User: The target is the SseB protein N-terminal domain-containing protein from Cellulomonas: MTRDAAMTGPELESLIRRGMQGEAVDVFGALLRSELVVPSGGAVGPNFEGFVPVLFDRGEIPMLAVFTSLELTAKVSHQARFALTMTGRDLVLRMPGGHGLVVNPGHEVGFELFPDAVQAVALRAREATPDR
The starting minibinder is: SDDDFDRFMEQLADLGEDEVPVIFHKQEEVEENGKKVLKIKRFYYLVDLKKNEPELLFESEEVIYI

In silico complex, binder last:
Amino acid sequence: MTRDAAMTGPELESLIRRGMQGEAVDVFGALLRSELVVPSGGAVGPNFEGFVPVLFDRGEIPMLAVFTSLELTAKVSHQARFALTMTGRDLVLRMPGGHGLVVNPGHEVGFELFPDAVQAVALRAREATPDR
Amino acid sequence: SDDDFDRFMEQLADLGEDEVPVIFHKQEEVEENGKKVLKIKRFYYLVDLKKNEPELLFESEEVIYI
Repeated sequence: MTRDAAMTGPELESLIRRGMQGEAVDVFGALLRSELVVPSGGAVGPNFEGFVPVLFDRGEIPMLAVFTSLELTAKVSHQARFALTMTGRDLVLRMPGGHGLVVNPGHEVGFELFPDAVQAVALRAREATPDR
Repeated sequence: SDDDFDRFMEQLADLGEDEVPVIFHKQEEVEENGKKVLKIKRFYYLVDLKKNEPELLFESEEVIYI
């Protein structure tokens, strides 16, 4: 049974391509189940200690960069020598307030969620897997 | 680019309760007249979370000489 298995990078990228073509695919659920590679300027310890995100600005809105594979983080290696793998669920529940999310900046396919959209996705994640 | 972003943000002021904005991007490097060009196409969507029903508001294309 793979109901709770993480989605692979190629699987998420396939859904992104279908979503941009207007298909009614659950990109947000896919994001939550995806294993994402999160670059960091510092080594990351327990409870996200030491995390230094790579940020892209959309106007005054900070957008946290994540990638579907480690290879793709090469595009930001000058800013971040470390990376951690985590599910989209864990990410949206732990990322700083007021931040958006950009998946695969600089790669062939990706997408962006602004802060309110991230909050909506995080709420959905809490409802699907309630806090202890 | 910036004008497209501002256009998108203006439409977000009137979002329905279940609507979530999403920007998808597709980019490719192509060679035109011996120069490398980066083409970035963006798709600005509103997605109804309950129906999983996407609504494309508009598209844009940006071309960068690299």
Where do they meet?

Advisor: The binder's first strand pairs with the target's strand around G110 and E112. Neighbouring binder side chains cover target M20, F28 and F111, while the binder's first helix rests against target F114. Every structure here, and every gain, loss or tie, is computed rather than measured. Each mutant alters the binder and is compared with the template, the best design so far.

User: What do F8→I, V22→R and L49→D do?

Advisor: F8 touches target F114, V22 meets F28, F111 and L113, and L49 meets F28. Predicted binding is much weaker. No reliable complex emerges, probably because charges enter a hydrophobic patch.

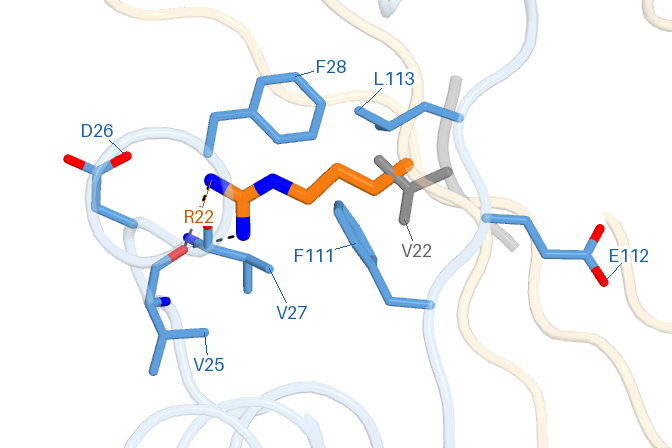
V22→R near target F28, F111 and L113, with the old side chain gray, the new orange and target residues blue. Only one of the repeated predictions is pictured each time, with dashes for its possible hydrogen bonds; the text goes by what most predictions agree on, which may be fewer bonds.

User: And I23→L, Y45→W and N52→Q?

Advisor: I23 touches target F114 and pairs with E112's backbone, Y45 hydrogen-bonds to the M20 and G22 backbones, and N52 grazes A24 and D26. The mutant is predicted to bind far worse. L23 loses F114 and W45 loses the hydrogen bonds, either of which may contribute.

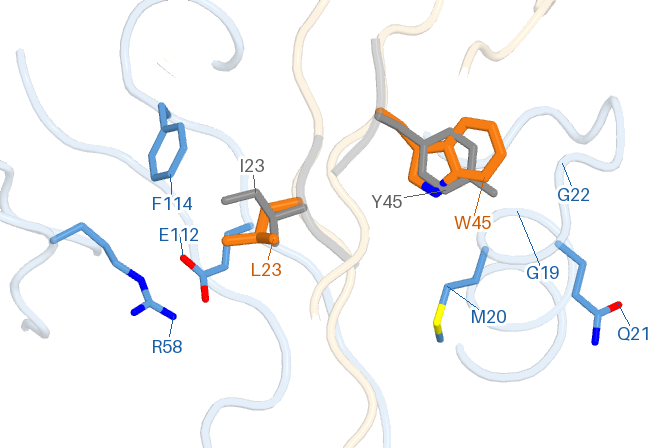
Y45→W and I23→L with target M20, G22, E112 and F114.

User: What about I23→R with Y45→V?

Advisor: These again replace the side chains against target F114 and M20/G22. Predicted binding is essentially unchanged, so the template stays. R23 forms a salt bridge with target E112, perhaps offsetting its proximity to positive R58 and V45's lack of contact.

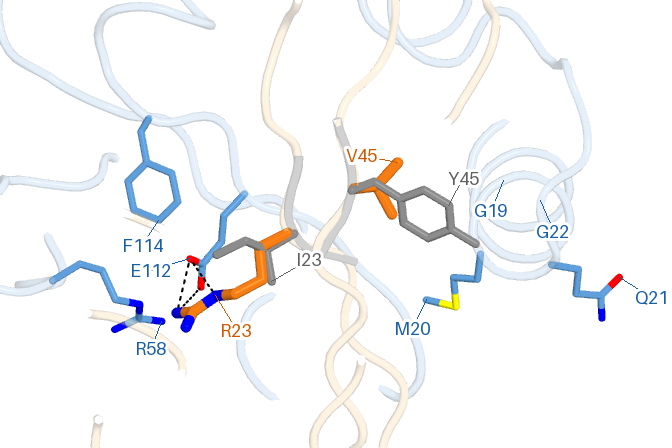
I23→R and Y45→V with target M20, R58 and E112.

User: F24→W, K26→P and F43→L?

Advisor: F24 nestles among target I16, G19, M20, V27 and F111, while K26 and F43 touch M20. This mutant badly underperforms in silico. Its placement is uncertain; tryptophan may crowd the pocket, and proline may distort the strand.

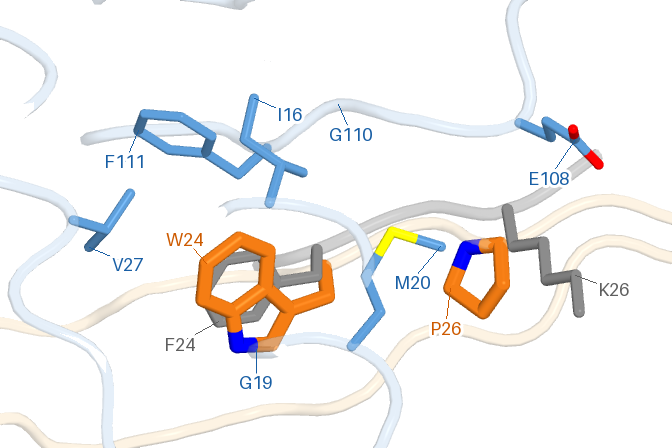
F24→W and K26→P near target I16, M20 and F111.

User: How about F5→D and H25→F?

Advisor: F5 lies against target R58 and F114, and H25 hydrogen-bonds to the N104, H107 and G110 backbones. The mutant is predicted to bind better and becomes the template. D5 forms a salt bridge with R58. F25 keeps the backbone pairing with G110 and extends its packing to V102, N104, F111 and E112. Either charge pairing or broader burial could explain the gain.

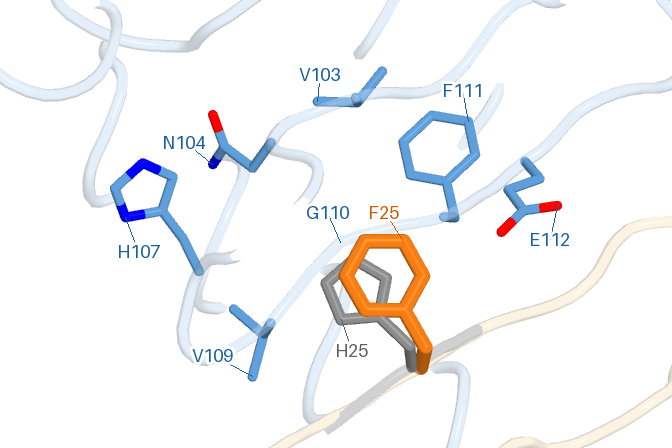
H25→F with target N104, V109, G110 and F111.

User: P21→A, Q27→R and E53→K?

Advisor: P21 touches target A117, Q27 runs along G106 to E108, and E53 has no lasting contact. Predicted binding is weaker. R27 preserves glutamine's contacts, but A21 only brushes A117, a possible cause.

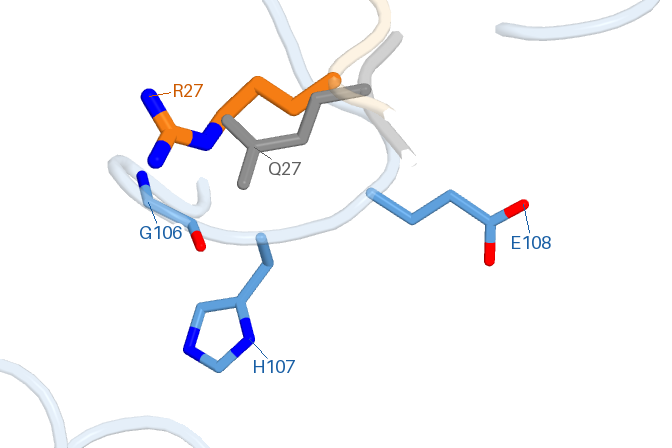
Q27→R with target G106, H107 and E108.

User: V22→A, K26→R and L49→V?

Advisor: V22 sits in the target's hydrophobic patch, K26 touches M20, and L49 touches F28. The mutant is predicted to bind much worse. R26 and V49 retain their partners, but A22 misses F111 and L113, suggesting that alanine is too small. Binder Y45 also loses M20.

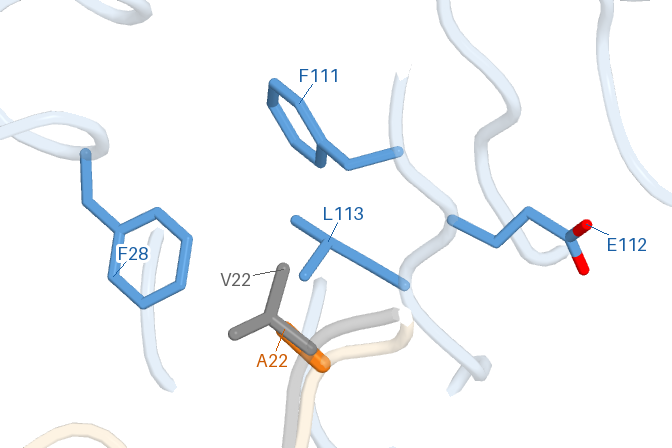
V22→A with target F28, F111 and L113.

User: P21→E with I23→R?

Advisor: P21 meets target A117, and I23 meets E112 and F114. Predicted binding is far weaker, with no dependable pose. R23 was tolerated in another combination, so suspicion falls on placing glutamate against nonpolar A117.

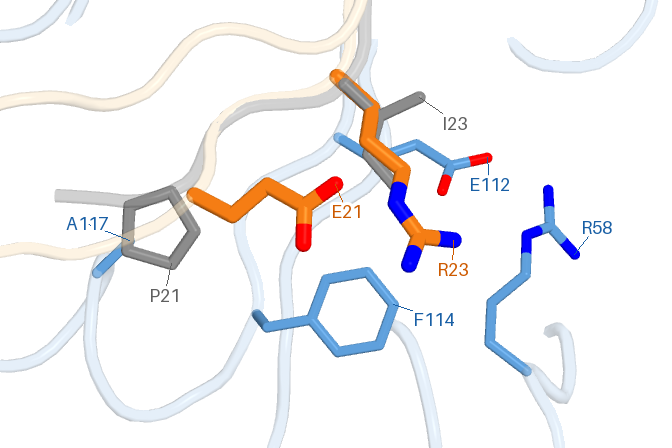
I23→R and P21→E with target E112, F114 and A117.

User: F8→S and F25→P?

Advisor: F8 covers target F114, and F25 pairs with G110. The mutant underperforms severely in silico. No convincing complex forms, plausibly because both rings are gone and proline lacks the backbone NH used in strand pairing.

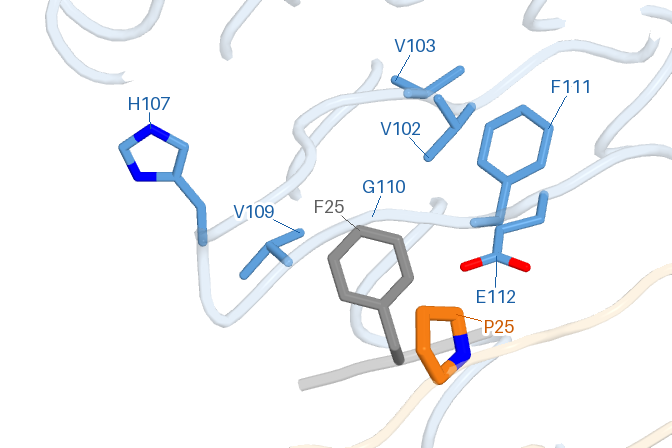
F25→P near target V109, G110 and F111.

User: F24→P, F25→L and F43→Y?

Advisor: F24 and F25 both touch target F111, and F43 meets M20. Predicted binding is much weaker. The pose is unresolved; losing adjacent aromatics while putting proline mid-strand likely undermines the interface.

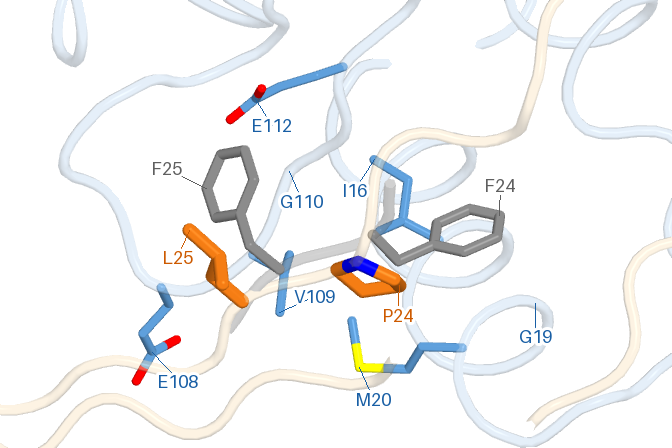
F25→L and F24→P, overlaid on the template's pose, near target M20 and G110.

User: D18→N, P21→A and Y45→R?

Advisor: D18 has no stable partner, P21 touches target A117, and Y45 bonds to M20 and G22. This one is predicted to bind worse. R45 hydrogen-bonds to the G19 and M20 backbones, but A21 again loosens its hold on A117, and binder V47 leaves F28. Those losses may outweigh the bonds.

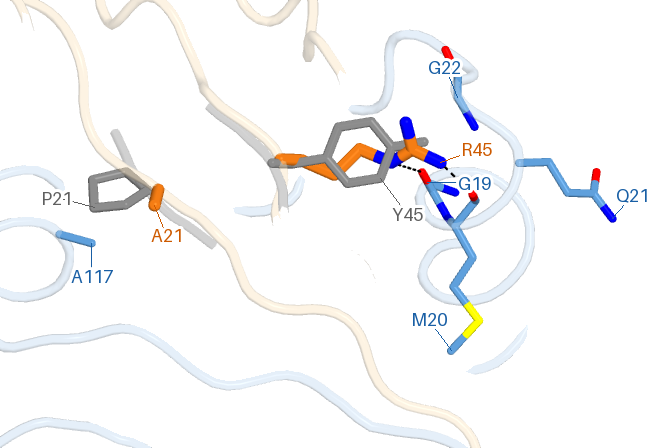
Y45→R and P21→A with target G19, M20 and A117.

User: D5→S, I23→Y and F25→H?

Advisor: D5 pairs with target R58, I23 touches F114, and F25 lies over G110. The mutant is predicted to bind far worse and cannot be placed reliably. The starting design accommodated H25, so S5 or bulky Y23 probably contributes.

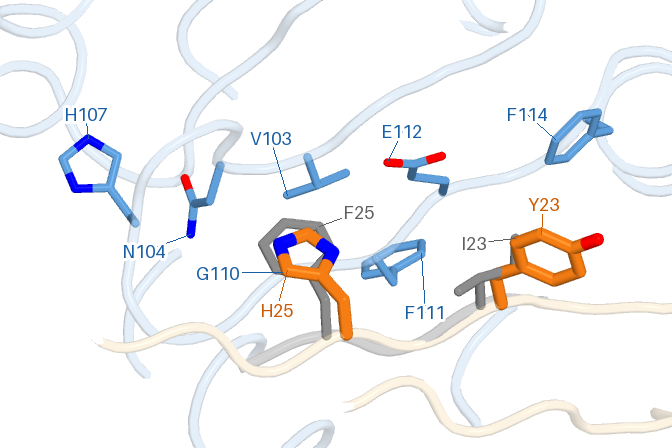
F25→H and I23→Y near target G110, E112 and F114.

User: F8→T, F24→I and F43→L?

Advisor: F8 contacts target F114, F24 fills the pocket beside I16, and F43 contacts M20. The mutant underperforms in silico. L43 keeps M20, but T8 loses F114 and I24 misses I16 and V27, suggesting that the larger rings fit better.

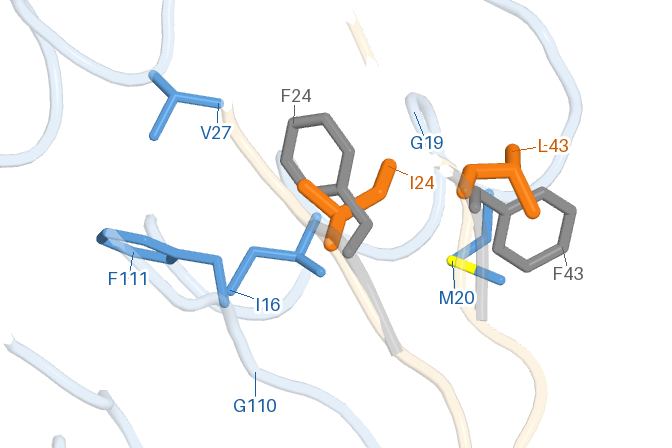
F24→I and F43→L with target I16, M20 and V27.

User: F25→D and Y44→Q?

Advisor: F25 spans target V102 and V109 to E112, while Y44 skims R58. Predicted binding is much weaker. There is no trustworthy pose, perhaps because aspartate is costly to bury near acidic E112.

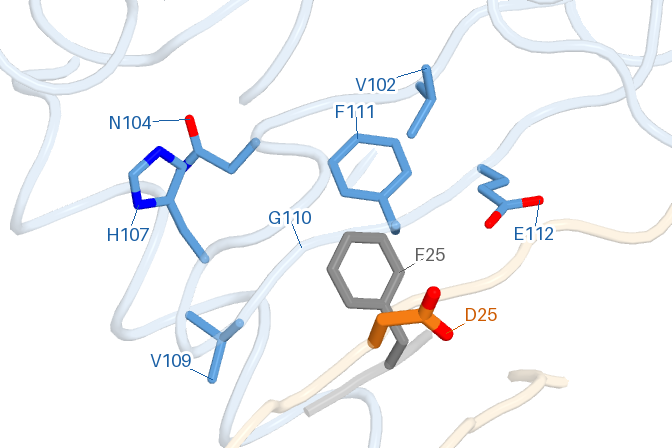
F25→D, overlaid on the template's pose, near target V102, G110 and E112.

User: D5→L, Q27→R and Y45→R?

Advisor: D5 pairs with target R58, Q27 follows G106 to E108, and Y45 bonds to M20 and G22. This mutant outperforms the template in silico and takes its place. L5 trades the salt bridge for F114 contact, R27 keeps glutamine's contacts, and R45 bonds to the G19 and M20 backbones. Each arginine previously appeared in a setback alongside A21, so either that alanine was costly or L5 supplies much of this gain.

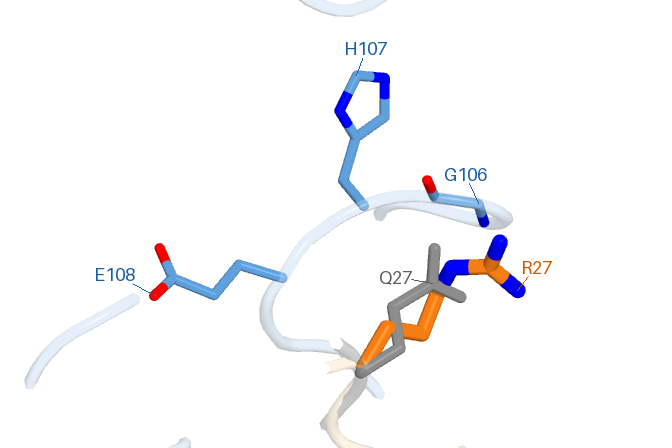
Q27→R with target G106, H107 and E108.

User: F25→Y, R45→D and N52→V?

Advisor: F25 reaches target V102 and E112, R45 bonds to G19 and M20, and N52 touches V25 and D26. The mutant is predicted to bind much worse. V52 keeps its partners, while Y25 gains backbone hydrogen bonds but loses V102 and E112. D45 detaches, probably because aspartate cannot donate hydrogen bonds to backbone carbonyls.

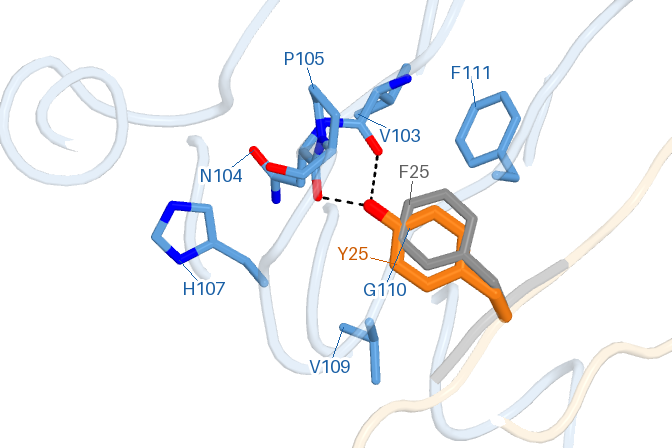
F25→Y with target V103, N104 and G110.

User: P21→M, F25→M and K51→Y?

Advisor: P21 touches target A117, F25 covers the G110 strand, and K51 brushes A24. Predicted binding is far weaker. M21 only skims A117, Y51 has no lasting partner, and M25 loses V102, N104 and V109. Flexible chains may fit less snugly than the rings they replace.

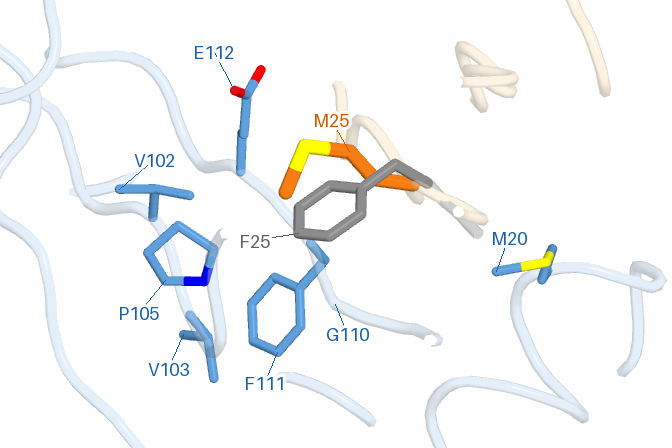
F25→M with target V102, G110 and F111.

User: L12→Y and L57→Q?

Advisor: Neither leucine steadily contacts the target in this template. The mutant underperforms markedly in silico. Y12 just grazes target F114, and the contacts do not explain the drop; the binder's own fold may be disturbed.

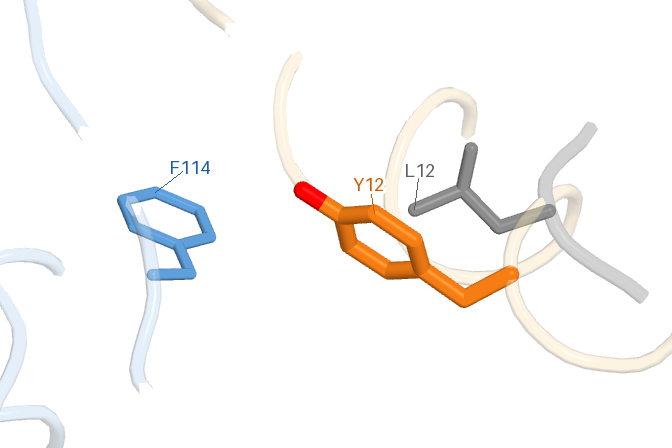
L12→Y with target F114.

User: F24→H, K26→E and N52→I?

Advisor: F24 occupies the target's I16 pocket, K26 touches M20, and N52 meets V25 and D26. The mutant is predicted to bind far worse. No credible complex results, possibly because histidine is too polar for the pocket or E26 repels target E108.

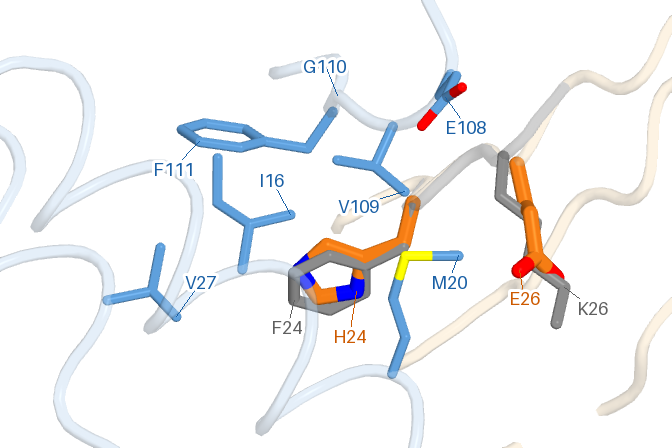
F24→H and K26→E near target I16, M20 and E108.

User: Which design is best overall?

Advisor: It carries F5→L, H25→F, Q27→R and Y45→R, and is predicted to bind far better than the start, with a confidently modelled interface.
Its sequence is: SDDDLDRFMEQLADLGEDEVPVIFFKREEVEENGKKVLKIKRFYRLVDLKKNEPELLFESEEVIYI

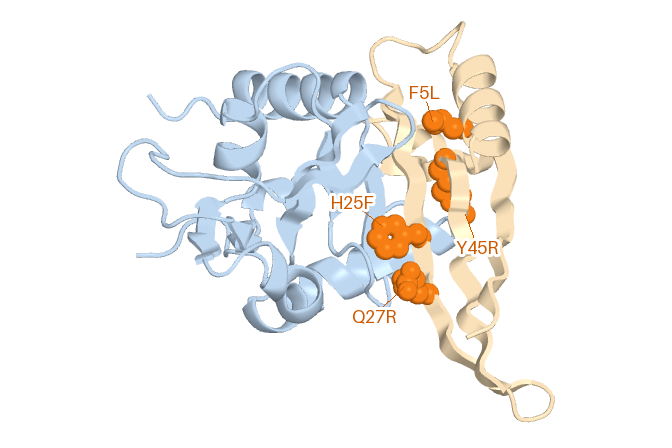
The final complex, with the target pale blue, the binder pale orange and changed side chains as orange spheres.

User: What does this target want from a binder?

Advisor: The predictions favor a strand whose backbone pairs with target E112, G110 and E108 through binder positions 23, 25 and 27. They favor phenylalanine at 24 for the pocket beside target I16 and M20, and at 25 for the surface around G110. Valine at 22 suits target F111 and L113, and proline at 21 suits A117.

Around that strand, they favor hydrophobic binder residues at 5, 8, 9 and 23 against target F114, and at 47 and 49 against F28. Arginine at 45 suits the target's G19 and M20 backbone.

Avoid proline at binder positions 24 to 26, charges in the hydrophobic patches, and smaller side chains at 8, 21, 22 or 24. Since replacements always came in combination, each individual preference remains an inference.